Biochemist: The target is a DUF465 domain-containing protein from Motiliproteus.

Target sequence: MKTKKLLSKIRAFFDSDLRDVQRQTDSLREVLDKLKKKETVLKSRLENEHDPKARKKLEKKISLVHSQRKKGLDLLKSLHLSDSPERE

Starting binder: SYREEYEALNKRLDAIPDGGDPSEILSIMRRMLNVLISVAETINDKELMNKIAYAGIKGARKLPKSAKESYVKSFAETAELMFFLFLPELN

A model of the two together, with the target as the first chain:
């Protein structure tokens, strides 16, 4: 059950120490994986959608998900740059 | 009720200034997450779930994001993305 697994990881994230960079990185990867899958599904739906109003709604959802993915990927990059035994 | 718990949590959160006590903000966000999951598993009230998700994002944005506390910034941004996943606009 993908939804229950994700919820478990979100709970573990909120229960974790703010300074646990490895936990935060792992949780962020799970969120980004979910966002990537969501964007893929939305793009597939757009390809098969022919109603102009429905297409516009899908495009807005895709743009929103893409924007959030970019924020998360930028964050992941910054965590990798700070991911050093000395900088925990 | 879930709505009453959400309203109390949201009121507590609104009373905390931006950059306020991280411990209190995180406590509220954790409680909001638990209510959100409970609503999703029981009454499935989409409007209430949406309100809770936006409140969680608001909480994440209140966490201090100073350069001296970069781990707080990364935590807050990750939490914001997590609440974002629950928004109905994405489903």
């Amino acid at each position: 059950m993908k939804t229950k697994k994700l919820l478990s990881k979100i709970r573990a994230f909120f229960d974790s120490d703010l300074r646990d960079v490895q936990r935060q990185t792992d949780s962020l990867r799970e969120v980004l994986d979910k966002l990537k899958k969501k964007e893929t599904v939305l793009k597939s739906r757009l390809e098969n959608e022919h109603d102009p109003k429905a297409r516009k709604k899908l495009e807005k959802k895709i743009s929103l998900v893409h924007s959030q993915r970019k924020k998360g990927l930028d964050l992941l990059k910054s965590l990798h740059l700070s991911d050093s035994p000395e900088r925990e | 009720s879930y709505r009453e718990e959400y309203e109390a949590l949201n009121k507590r959160l609104d009373a905390i200034p931006d950059g306020g006590d991280p411990s209190e903000i995180l406590s509220i966000m954790r409680r909001m997450l638990n209510v959100l999951i409970s609503v999703a598993e029981t009454i499935n009230d989409k409007e209430l779930m949406n309100k809770i998700a936006y409140a969680g994002i608001k909480g994440a944005r209140k966490l201090p994001k100073s350069a001296k506390e970069s781990y707080v910034k990364s935590f807050a941004e990750t939490a914001e993305l997590m609440f974002f996943l629950f928004l109905p606009e994405l489903n």

Structural biologist: All the structures and binding outcomes here are computed, and none is measured.

Biochemist: What does Ala79→Glu do in the binder's fourth helix?

Structural biologist: Predicted affinity decreases. Ala79 rests against the target's Phe14, whereas the glutamate lies against Phe13. The binder's Met29 also loses Phe14, and although its Glu41 gains a salt bridge to the target's Arg11, its Arg30 loses one to Asp15. A charged group probably fits poorly beside these aromatic rings.

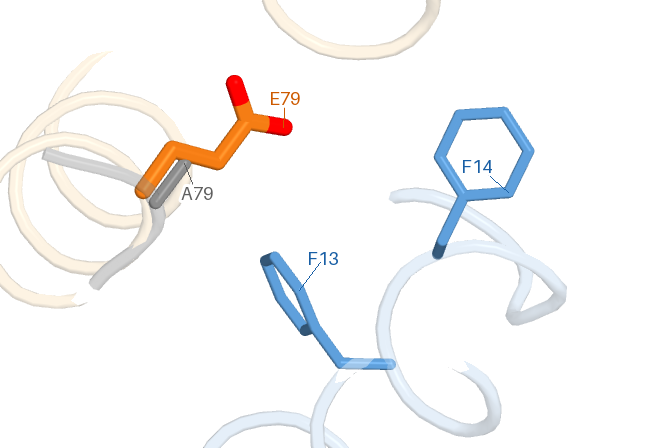
Ala79→Glu beside Phe13 and Phe14, with the old side chain gray, the new one orange and the target's residues blue. Only one of the repeated predictions is pictured each time, with dashes for its possible hydrogen bonds; some don't hold up in repeat predictions, and the text doesn't count them.

Biochemist: How about Ser74→Trp, on the same helix?

Structural biologist: It is expected to hurt badly. Ser74 touches the target's Leu79, but with tryptophan the binder has no reliably predicted placement, so there are no new contacts to read. The large ring may simply lack room.

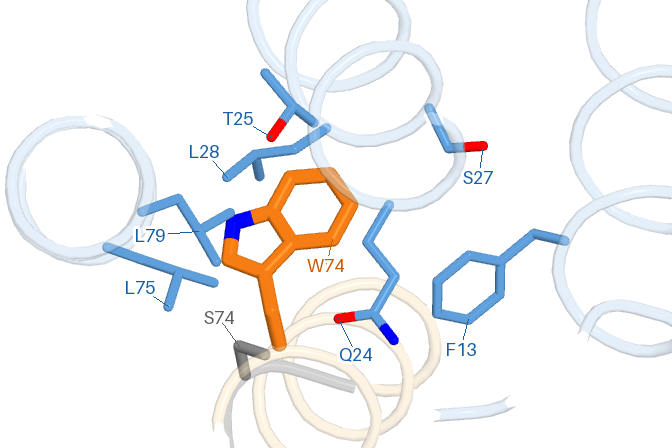
Ser74→Trp laid onto the earlier design's pose, with target residues including Gln24, Leu75 and Leu79.

Biochemist: What happens with Val72→Gln, Glu80→Pro, Phe84→Thr and Glu89→Gln together?

Structural biologist: That variant underperforms by a wide margin in silico, and its position on the target is uncertain. In the starting design, Val72 grazes the target's Leu18, Glu80 forms a salt bridge with Lys71, Phe84 lies against Leu35, Leu64 and Gln68, and Glu89 touches Leu64. Proline could disrupt the helix and threonine offers much less nonpolar surface than phenylalanine, but no single edit can be blamed.

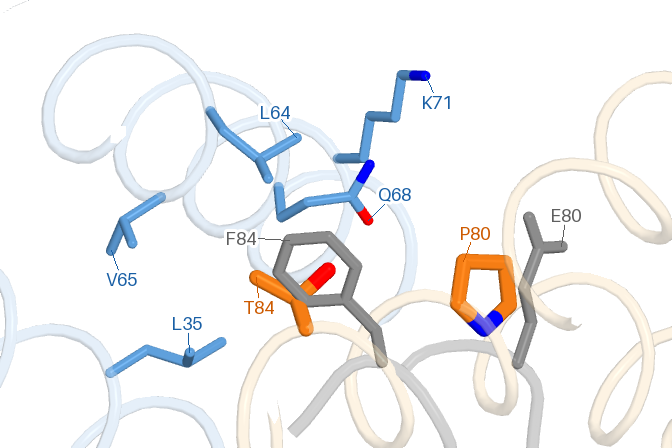
Phe84→Thr and Glu80→Pro, with the target's Leu35, Leu64, Val65, Gln68 and Lys71.

Biochemist: And Glu89→Thr by itself?

Structural biologist: It is predicted to be neutral. The contact with the target's Leu64 gives way to a backbone hydrogen bond with Lys61. Among other shifts, the target's Val65 touches the binder's Phe84 instead of Leu90. The glutamate seems dispensable, but the starting design remains the best design so far.

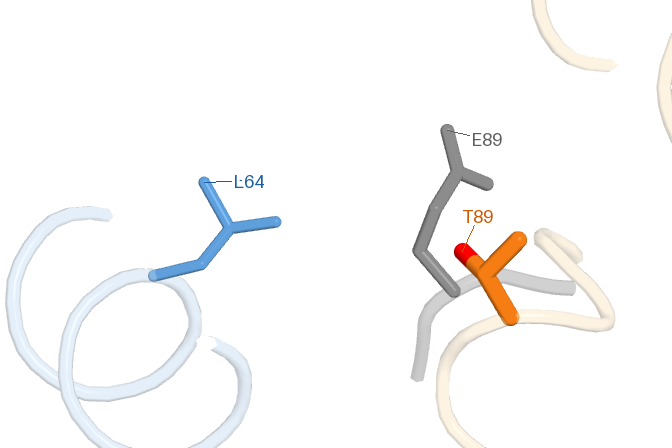
Glu89→Thr near the target's Leu64.

Biochemist: What about combining Leu33→Lys, Glu77→Leu, Glu80→Arg and Leu90→His?

Structural biologist: This is expected to reduce affinity sharply. Originally Leu33, in the second helix, sits against the target's Ile10 and Phe14, while Glu77 touches Leu75, Glu80 pairs with Lys71 and Leu90 meets Val65. The variant yields no trustworthy complex. Lysine would bring charge into a nonpolar patch, and arginine would face the like charge of Lys71, though their effects cannot be separated.

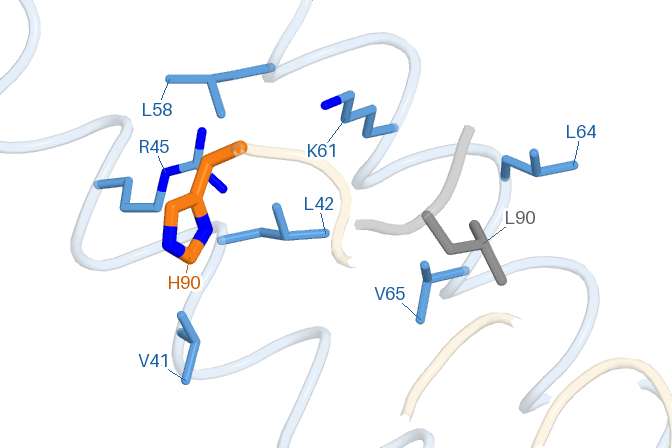
Leu90→His laid onto the earlier design's pose, with target residues including Lys61, Leu64 and Val65.

Biochemist: How do Leu26→Gln, Met29→Tyr, Glu80→Tyr and Leu85→Met fare as a set?

Structural biologist: They are predicted to be strongly deleterious. Before the edits, Leu26 contacts the target's Leu18, Met29 contacts Phe14, and Leu85 nestles among Val31, Lys34 and Leu35. Afterward, the docking is too uncertain to interpret. Altered nonpolar packing could be responsible, as could losing the charge opposite the target's Lys71.

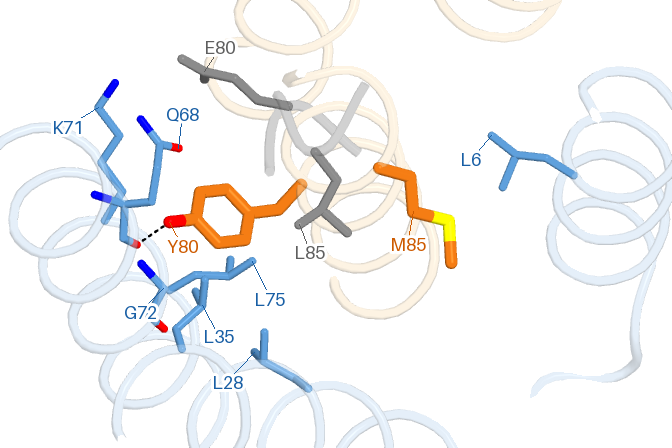
Glu80→Tyr and Leu85→Met, with target residues including Leu6, Leu35, Gln68 and Lys71.

Biochemist: What does Glu80→Trp do alone?

Structural biologist: Predicted affinity decreases steeply. Tryptophan cannot make the salt bridge to the target's Lys71, and no dependable binding arrangement emerges. This position could therefore have contributed in the combined variants too, although the cost here might come from added bulk as well as lost charge.

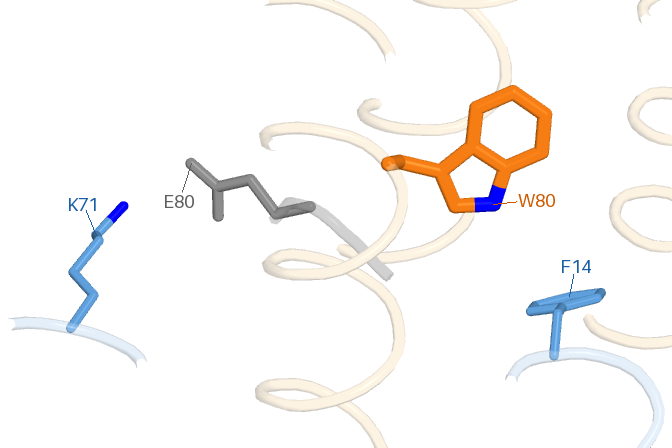
Glu80→Trp, with the target's Phe14 and Lys71.

Biochemist: And Ser74→Gly?

Structural biologist: Predicted affinity is essentially unchanged, and the edit is not kept. Where serine touches the target's Leu79, glycine only brushes Gln24, Leu75 and Leu79. Set beside the tryptophan result, this suggests that the serine side chain contributes little but that space is limited.

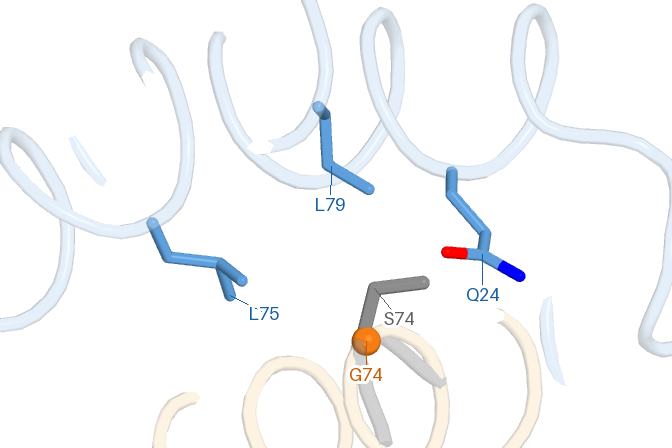
Ser74→Gly, with the target's Gln24, Leu75 and Leu79.

Biochemist: What comes of Leu33→Arg, Glu80→Ile, Leu81→Met and Glu89→Arg?

Structural biologist: The combination is expected to hurt greatly. In the starting design these positions meet the target's Ile10 and Phe14, its Lys71, its Gln68 and its Leu64, respectively. The variant cannot be placed with any certainty. It again puts a charge at position 33 and removes the acid at 80, both plausible causes, but neither is isolated.

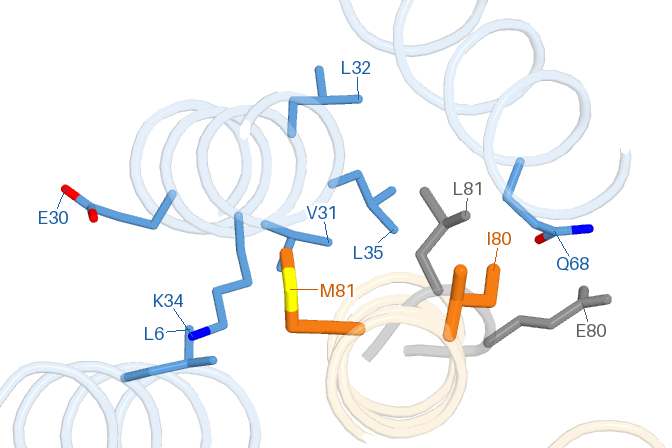
Leu81→Met and Glu80→Ile laid onto the earlier design's pose, with target residues including Val31, Leu35 and Gln68.

Biochemist: How does Arg30→His compare, in the second helix?

Structural biologist: It performs about equally in silico, so the starting design stays. Arginine leans on the target's Phe14, hydrogen bonds to its backbone and forms a salt bridge with Asp15. Histidine keeps the Phe14 packing and hydrogen bonds to Asp15, which appears to be an adequate substitute.

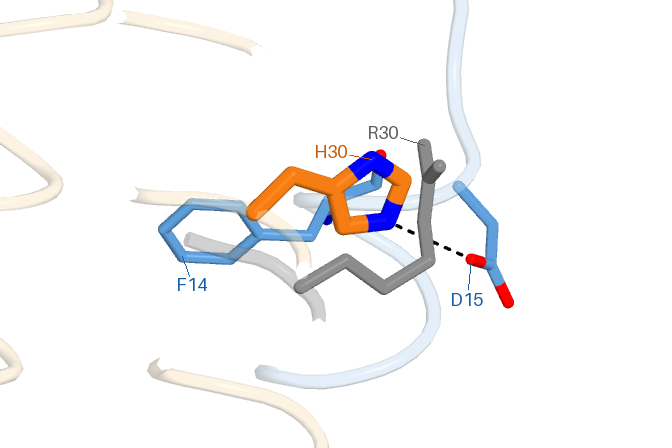
Arg30→His, with the target's Phe14 and Asp15.

Biochemist: What about Thr78→Ile, in the fourth helix?

Structural biologist: Predicted affinity increases. Threonine contacts the target's Phe13 and Leu28, and isoleucine keeps those while also reaching Gln24 and Leu75. Both side chains branch at the beta carbon, but isoleucine is larger and has no hydroxyl, so it probably fills this largely hydrophobic site better. This variant becomes the best design so far.

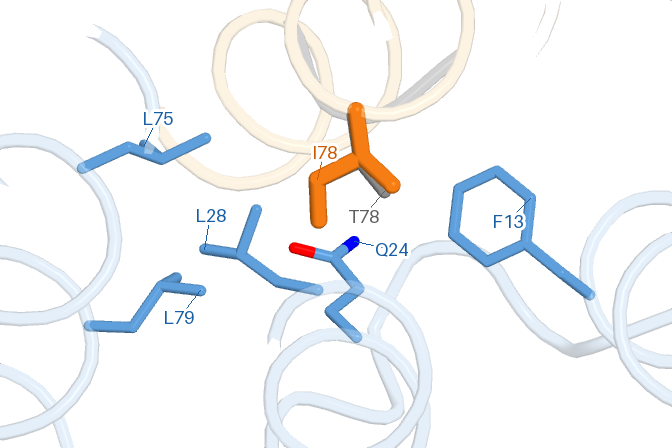
Thr78→Ile, with the target's Phe13, Gln24, Leu28, Leu75 and Leu79.

Biochemist: On that background, what does Asn34→Gln do?

Structural biologist: It underperforms in silico and is dropped. Asn34, in the second helix, only skims the target's Arg11, and glutamine makes no consistent contact. Elsewhere the binder's Met82 gains contact with Phe14, and its Glu89 loses a backbone hydrogen bond to Lys61. These small shifts do not clearly explain the result.

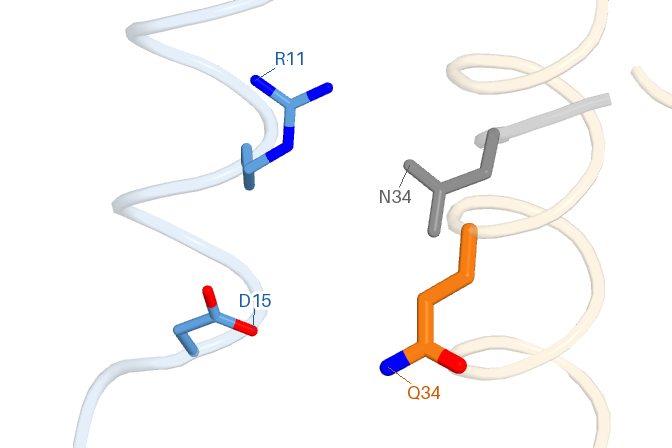
Asn34→Gln, with the target's Arg11 and Asp15.

Biochemist: And Pro88→Asp, toward the end of the fourth helix?

Structural biologist: That is expected to enhance affinity. Proline has no lasting contact with the target, whereas aspartate lies against Lys38 and forms salt bridges with both Lys38 and Lys61. The binder's Asn91 and Glu89 lose hydrogen bonds to those lysines, but the charge pairing probably more than compensates. Removing a proline may also ease the helix. Asp88 joins Ile78 in the best design so far.

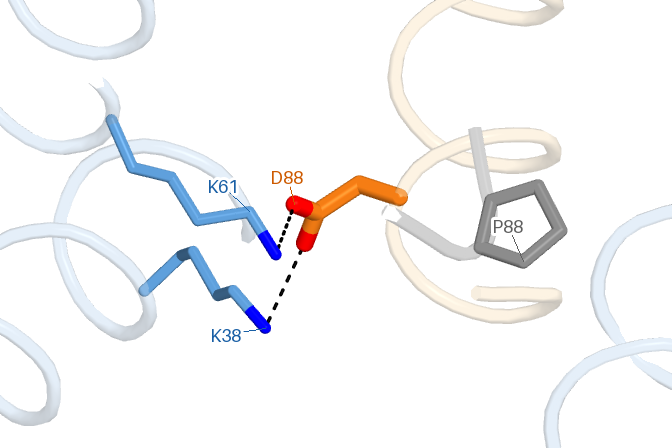
Pro88→Asp, with the target's Lys38 and Lys61.

Biochemist: What is the effect of Arg30→Lys, Gly56→Leu, Pro64→Met and Glu77→Ile together?

Structural biologist: The variant outperforms the best design so far in silico, and all four edits are carried forward. Lys30 rests on the target's Phe14 instead of hydrogen bonding to its backbone. Ile77 retains the contact with Leu75 and adds Lys71, while the binder's Glu80 gains packing against Lys71 and a hydrogen bond to Gln68. Positions 56 and 64, in the third helix, make no sustained target contact before or after, though replacing glycine and proline might steady that helix. The credit cannot be assigned to any one edit.

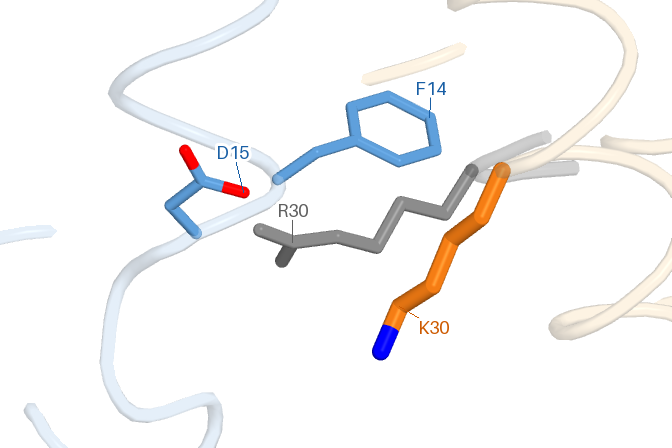
Arg30→Lys, with the target's Phe14 and Asp15.

Biochemist: How does Met82→Leu fare?

Structural biologist: It is predicted to be neutral, so methionine stays. Both side chains fit against the target's Ile10, Phe13 and Val31. This site seems to accept either hydrophobic residue of about that size.

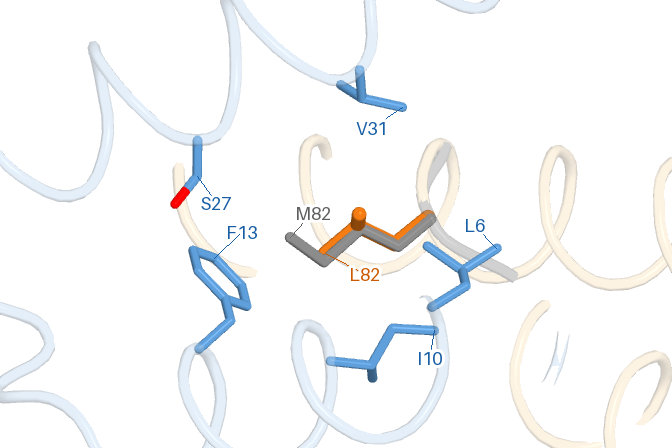
Met82→Leu, with target residues including Ile10, Phe13 and Val31.

Biochemist: And Met29→Glu?

Structural biologist: It is expected to make little difference and is not adopted. Methionine lies against the target's Phe14, while glutamate hardly reaches it. That contact appears dispensable, perhaps because other binder residues still cover the ring.

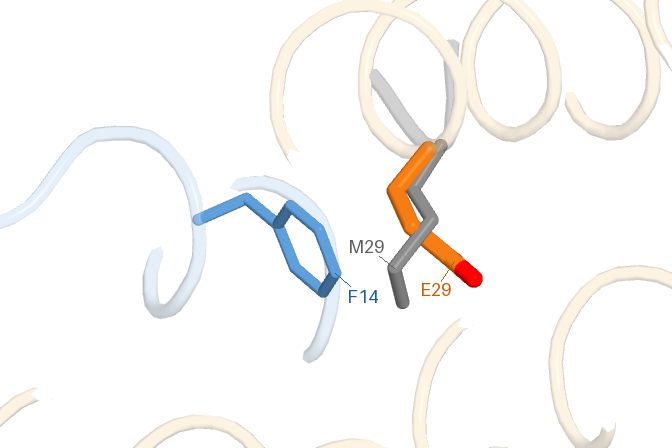
Met29→Glu near the target's Phe14.

Biochemist: Which design is best overall?

Structural biologist: The one carrying Arg30→Lys, Gly56→Leu, Pro64→Met, Glu77→Ile, Thr78→Ile and Pro88→Asp. Its predicted affinity is far higher than the starting design's, and its interface is modelled with confidence.

Final binder: SYREEYEALNKRLDAIPDGGDPSEILSIMKRMLNVLISVAETINDKELMNKIAYALIKGARKLMKSAKESYVKSFAIIAELMFFLFLDELN

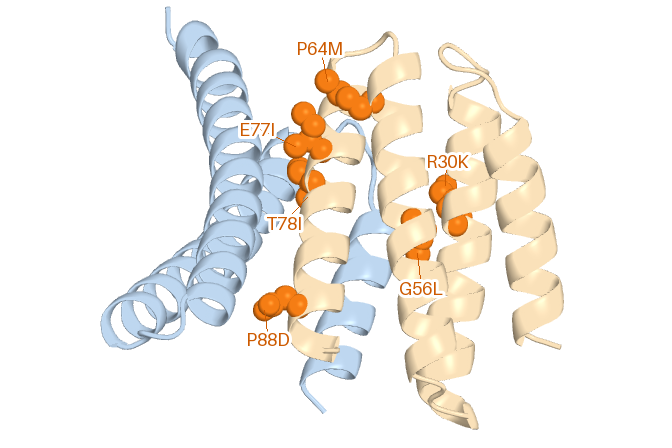
The whole final complex, with the target pale blue, the binder pale orange and side chains that differ from the start as orange spheres.

Biochemist: What does this target want from a binder?

Structural biologist: The predictions favor a hydrophobic face, built from the second and fourth helices, with acids opposite the target's lysines. The binder's Leu33, Phe75, Ala79, Met82 and Phe83 cover the target's patch of Ile10, Phe13 and Phe14, while Phe84 meets Leu35, Leu64 and Val65, though most of these are not tested singly. Isoleucine is favored over threonine at position 78, and either methionine or leucine serves at 82. The favored acids are Glu80, opposite the target's Lys71, and Asp88, by Lys38 and Lys61. Lys30, Leu56, Met64 and Ile77 are supported only as a group, and positions 29, 30 and 89 each tolerate some change.

The predictions favor keeping position 74 small and retaining Ala79 and Asn34. They argue against tryptophan at 74 or 80, glutamate at 79 and glutamine at 34. Positive charge at 33 and the other replacements of Glu80 also look risky, although that evidence comes only from combined edits.